User: How can a nanobody grip a surface that mixes hydrophobic and aromatic side chains with acidic, water-loving ones? The target is a STAS/SEC14 domain-containing protein from Flavobacteriaceae.

Target: MEFEKSKYSKILNYYKIEKPFGNFYLCEHFFIAELSEGIHFDWKMIENVSVDLIDYYGNKTSLGYISNRINSYSIDPHFWNKIDKKYGIFTNSAIVYYNEMMYMNATLEKQFSNINIKRCISLEEAINWVLEKETNK

Starting nanobody: QVQLVESGGGVVQPGRSLRLSCAASGFTFTTGSMGWYRQAPGKQRELVAYIYLGLDYTRYADSVKGRFTISRDNSKNTMYLQMNSLKPEDTAVYYCARRAYPRRGEPYWGQGTQVTVSS

Folding the sequences together gives this model.
């Protein structure tokens, strides 16, 4: 389900960032990405949005990430570790998937990542996950 | 304008209880989050507990887990901190706070209420 159509868009405070490659919803302790159909989410795009995230959140080390995959897109699974090494601001991550192909792709990304990624079937599960781990340190 | 007013502080003996209140106005009390912070003399302000007003989700600092409970009453636009089994180490000025949006997480602060746990 799209974030803006969910109940969470009505009860969470967020700031929306619109990019040519997708929308990002910056909540208080996590953010949600909804990327455009068919894009290849490359390193240049990741750096572009990371500038906005650091500007908005500062240098926080306790920021959850939710990839809400309402559209199909691709990413090099090695980028998860590269993001963590370069920025170090992400704790828990969730991937919300809506079909078996997305689940299998998310499994590969999890296997290549040192970040604690949970594959979720809903925004509710993902939000609970990223909020649960905020305090595990 | 967001306004936060703390009350319920006082002087108590170790092992006793206090309940702090934070009366809030100037925003929709069903969205976002609020928290309790404290500052002891000579120390930095630290998070004690926070609550997401629209979710059933709370978090606590390790030093207060099991002793403190954060809650709210939406009909009164009031957040609470129930503090049980108080220790001298809990002596501090307690502040309620709300994170401002769309600002970069800079909170609105109340004026604070003193809690003193004398041995």

Expert: It has to cover nonpolar patches while leaving polar groups a partner or access to water. All structures and binding outcomes here are computed, not measured. Numbering is sequential along each chain, with no antibody scheme, and each design is compared with the best so far, called the reference.

User: What does Arg99Tyr + Tyr101Asp do in the binder's CDR3?

Expert: Arg99 lies against target Glu28, near the like-charged Lys60, and Tyr101 contacts target Asn13 and Glu28. Predicted affinity falls sharply, and no reliable pose emerges. Removing a positive charge and adding a negative one beside Glu28 may be unfavorable, though this design cannot separate the two mutations.

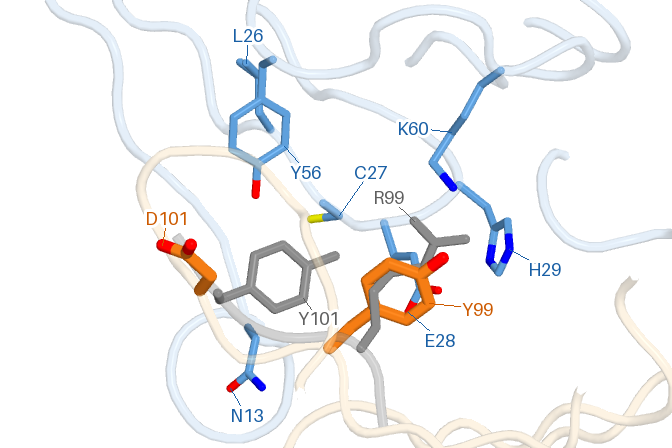
Arg99Tyr + Tyr101Asp near target Asn13, Glu28 and Lys60, with old side chains gray, new ones orange and target residues blue. Only one of the repeated predictions is pictured each time, with dashes for its possible hydrogen bonds; the text goes by what most predictions agree on, which may be fewer bonds.

User: What about Pro102Ile?

Expert: This CDR3 proline only grazes target Tyr15 and Tyr56. The mutation is predicted to diminish binding greatly, leaving the nanobody's placement uncertain. Proline's restricted backbone probably shapes the loop in a way isoleucine cannot.

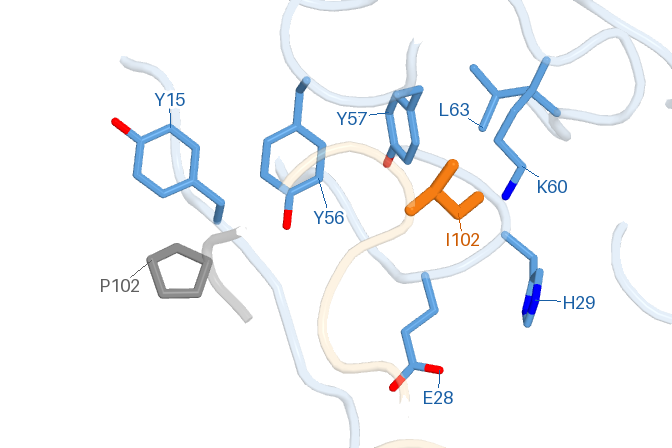
Pro102Ile, laid onto the reference pose, near target Tyr15 and Tyr56.

User: And Tyr101Gly?

Expert: This removes the ring resting on target Asn13 and Glu28. Predicted affinity is much lower, with no dependable pose. In this loop, the ring may supply both contact surface and shape, whereas glycine adds flexibility.

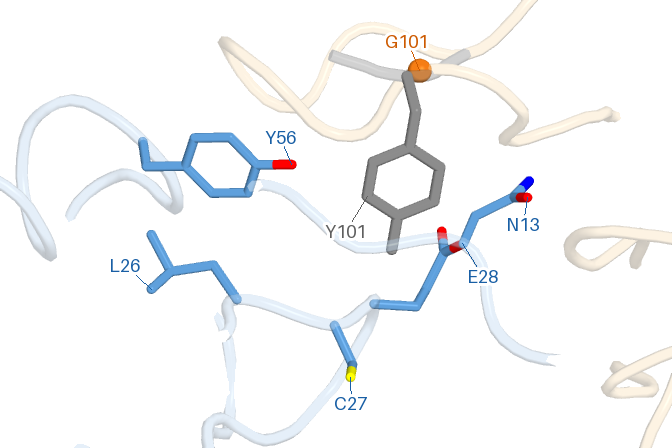
Tyr101Gly near target Asn13, Glu28 and Tyr56.

User: How does Tyr50Trp fare in CDR2?

Expert: Tyr50 sits against His29 in a target loop. Tryptophan is expected to reduce affinity substantially. Its contacts cannot be assigned, but the larger double ring may crowd the histidine.

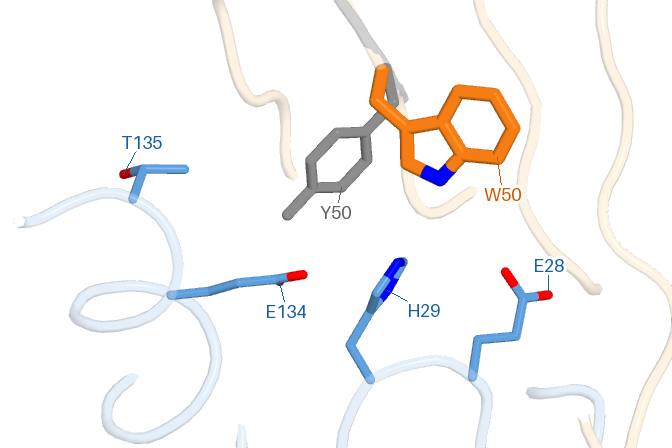
Tyr50Trp, laid onto the reference pose, near target Glu28, His29 and Glu134.

User: What does Tyr101Asp do alone?

Expert: A short carboxylate replaces the ring touching target Asn13 and Glu28. Predicted affinity falls steeply, even with Arg99 retained. The pose is unresolved, but lost packing and repulsion from Glu28 are plausible causes.

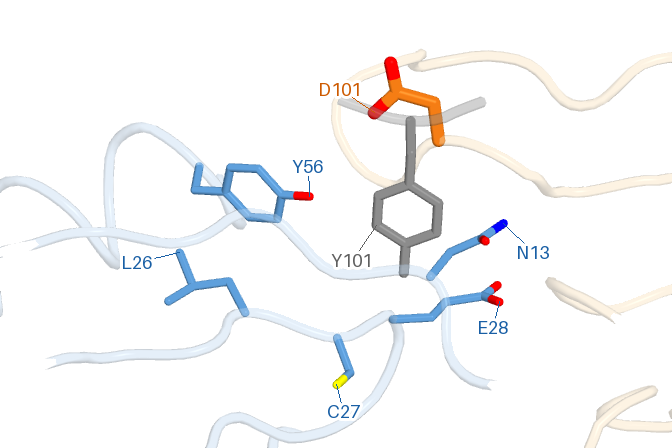
Tyr101Asp near target Asn13, Cys27 and Glu28.

User: What happens with Tyr57Phe?

Expert: Binder Tyr57, in CDR2, leans on Leu131 in a target helix. The mutation is predicted to boost binding, and this design becomes the reference. Phe57 keeps that contact and also meets target Glu132. Without its hydroxyl, the ring may settle against leucine at a lower cost in shedding water.

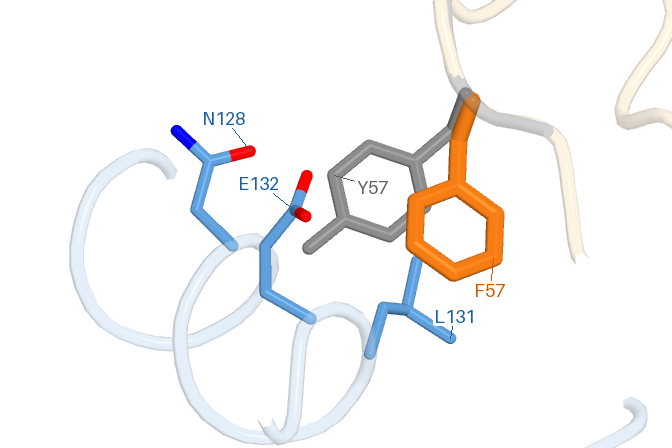
Tyr57Phe near target Asn128, Leu131 and Glu132.

User: With Phe57 in place, what about Tyr101Ser?

Expert: In this reference, Tyr101 rests on target Asn13. Predicted affinity is far lower with serine, and no convincing pose remains. With the rest of CDR3 unchanged, serine may be too small to replace the ring's support.

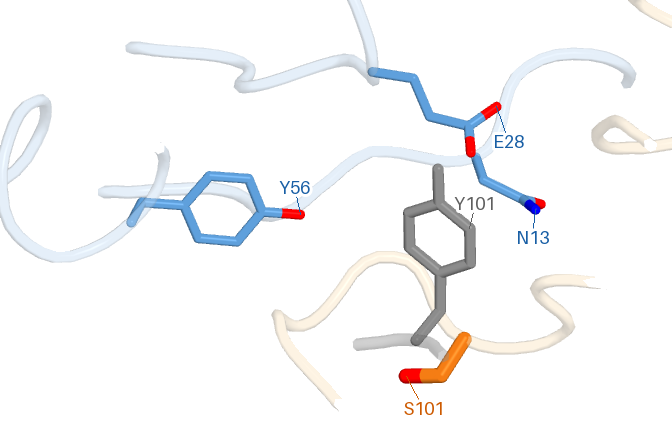
Tyr101Ser near target Asn13, Glu28 and Tyr56.

User: And Ser33Lys + Leu55Met?

Expert: Ser33 in CDR1 hydrogen-bonds to target Glu28 through both backbone and side chain, while Leu55 in CDR2 nestles against target Tyr8, Ile11 and Leu12. The pair is expected to reduce affinity greatly, and the new contacts are uncertain. Lysine may be too long for serine's hydrogen-bond geometry, or methionine may fit the hydrophobic patch less well.

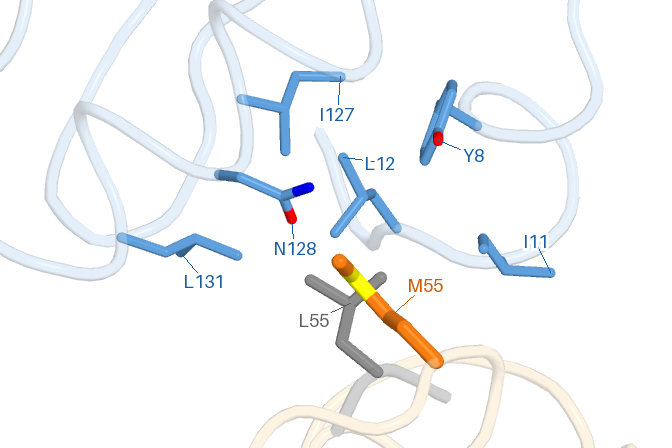
Leu55Met near target Tyr8, Ile11 and Leu12.

User: How does Tyr101Phe compare?

Expert: This takes the hydroxyl off the ring beside target Asn13. Predicted affinity is essentially unchanged, so the reference keeps tyrosine. Phe101 makes the same contact, suggesting that the hydroxyl contributes little.

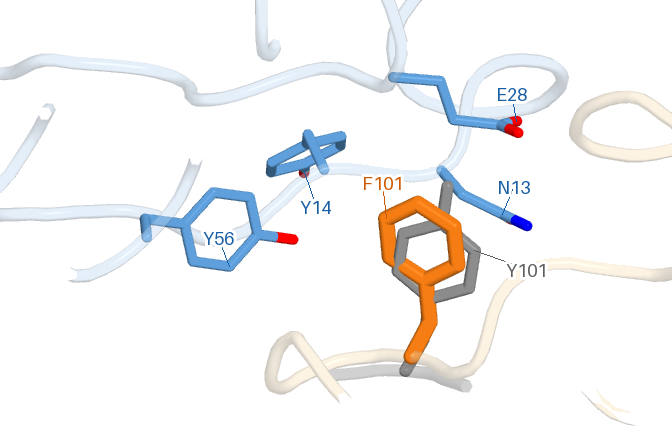
Tyr101Phe near target Asn13, Tyr14 and Glu28.

User: What about Arg99Tyr by itself?

Expert: Arg99 only brushes target Glu28 in this reference. Tyrosine is predicted to diminish binding severely, with no trustworthy pose. So light a contact hardly explains this, though longer-range attraction to the acidic surface may matter.

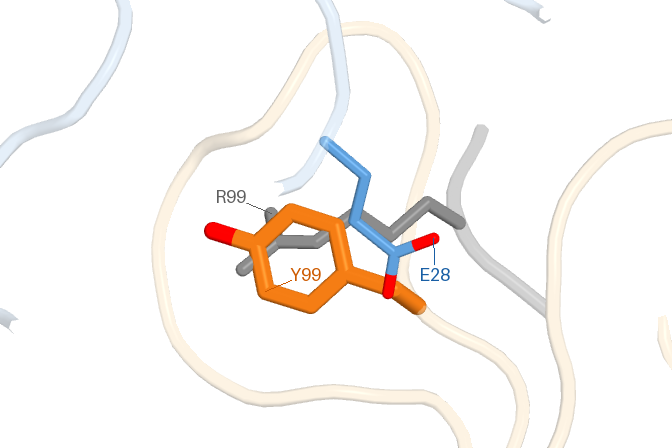
Arg99Tyr near target Glu28.

User: What comes of Tyr101Ser + Pro107Phe?

Expert: Tyr101 contacts target Asn13, while Pro107, also in CDR3, has no lasting target contact. Predicted affinity rises, and both mutations join Phe57 in the reference. Ser101 just skims target Tyr56, and Phe107 finds no steady partner on the target. However, Arg99 gains a salt bridge to target Glu28, and Pro102 now meets target Tyr14 and Cys27. Since Tyr101Ser alone fares badly, Phe107 makes the difference in this pairing, perhaps by reshaping the loop so that the ring at 101 is dispensable. Its effect alone is unknown.

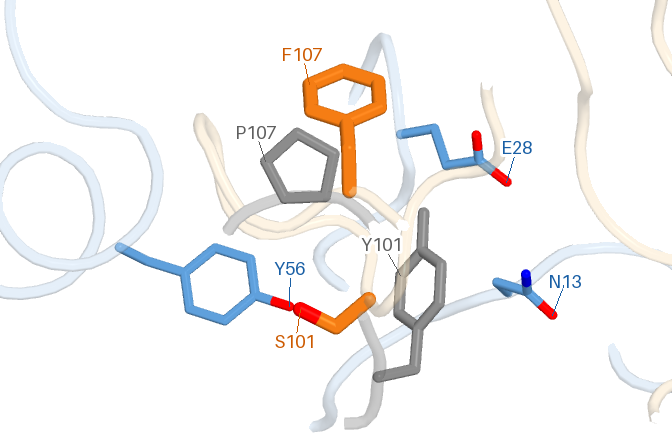
Tyr101Ser + Pro107Phe with target Asn13, Glu28 and Tyr56.

User: What does Gly32Leu do in CDR1?

Expert: Gly32 forms a backbone-to-backbone hydrogen bond with target Ile11. With leucine, predicted affinity falls a long way and the pose becomes uncertain. A branched side chain may keep the backbones apart.

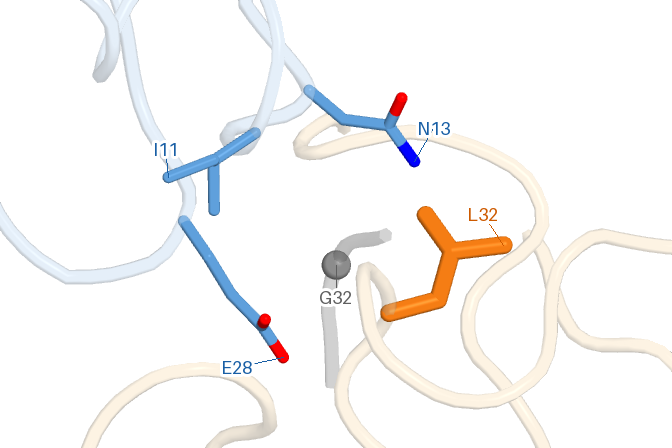
Gly32Leu near target Ile11, Asn13 and Glu28.

User: And Gly32Gln?

Expert: This puts a flexible, polar side chain at the same backbone link to target Ile11. It is expected to reduce affinity sharply, with no clear placement. Polarity apparently does not compensate for added bulk.

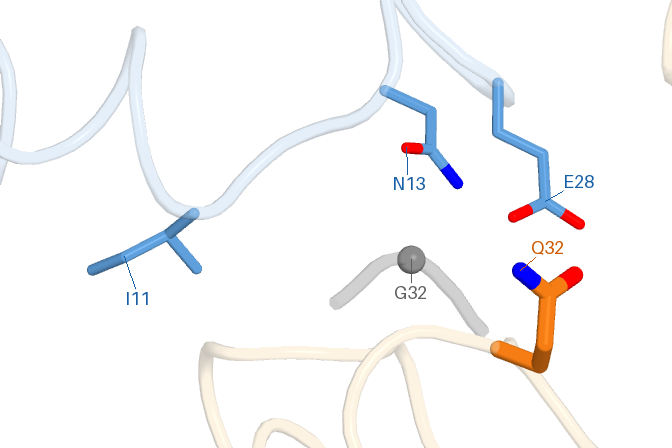
Gly32Gln near target Ile11, Asn13 and Glu28.

User: What about Gly32Asn?

Expert: A shorter amide replaces the glycine bonded to target Ile11. Predicted affinity is again much lower, without a reliable pose. Together, these substitutions suggest that the position needs glycine's small size or backbone freedom.

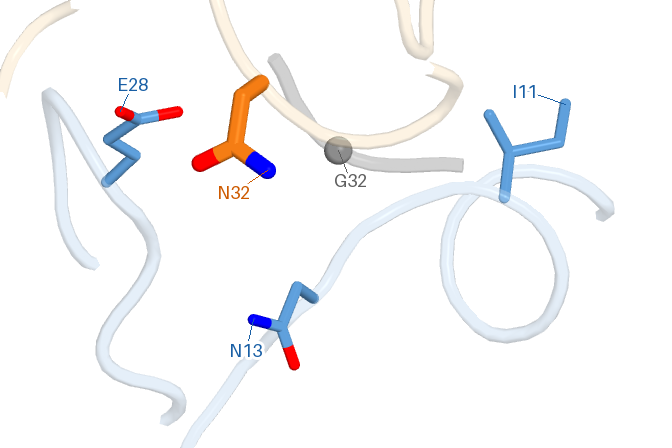
Gly32Asn near target Ile11, Asn13 and Glu28.

User: How does Glu106Asp fare?

Expert: Glu106 in CDR3 makes no persistent target contact. The mutation is expected to enhance affinity and is carried forward. Asp106 also lacks a steady contact, while Arg99 loses its salt bridge to target Glu28 and Arg104 loses a hydrogen bond to target Thr61. The contacts do not explain the gain.

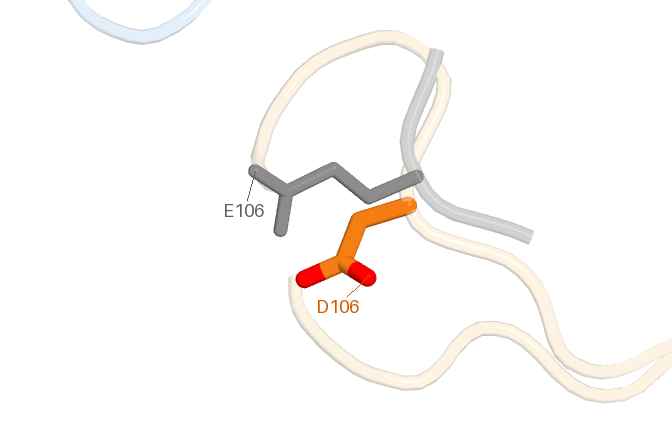
Glu106Asp, with no target residue close enough to draw.

User: Which design is best overall?

Expert: It is Tyr57Phe + Tyr101Ser + Glu106Asp + Pro107Phe. Its predicted affinity is far higher than the starting nanobody's, and its interface is modelled with confidence.

Final sequence: QVQLVESGGGVVQPGRSLRLSCAASGFTFTTGSMGWYRQAPGKQRELVAYIYLGLDFTRYADSVKGRFTISRDNSKNTMYLQMNSLKPEDTAVYYCARRASPRRGDFYWGQGTQVTVSS

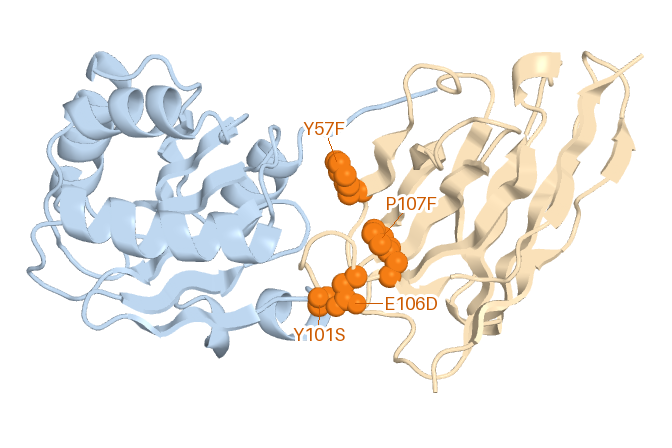
The final complex, with the target pale blue, the binder pale orange and the mutated side chains as orange spheres.

User: What does this target want from a binder?

Expert: The predictions favor small CDR1 residues that hydrogen-bond at close range: Gly32 to target Ile11, and Ser33 to target Glu28. In CDR2 they favor Tyr50 and Tyr52 against target His29, with hydrophobic Leu55 and Phe57 on the target helices around Ile11 and Leu131. Binder Arg59 adds salt bridges to target Glu132 and Glu134. Support for Ser33, Tyr52, Leu55 and Arg59 rests mainly on contacts, since none is varied alone.

In CDR3 they favor Arg99 beside target Glu28 and a rigid Pro102 among target Tyr14, Leu26 and Tyr56, while the backbones of Arg103 and Arg104 hydrogen-bond to that Tyr56. Position 101 suits an aromatic ring, or serine when paired with Phe107, and 106 favors aspartate over glutamate. The predictions argue against added bulk at 32, tryptophan at 50, tyrosine at 99, isoleucine at 102, and removing the ring at 101 on its own.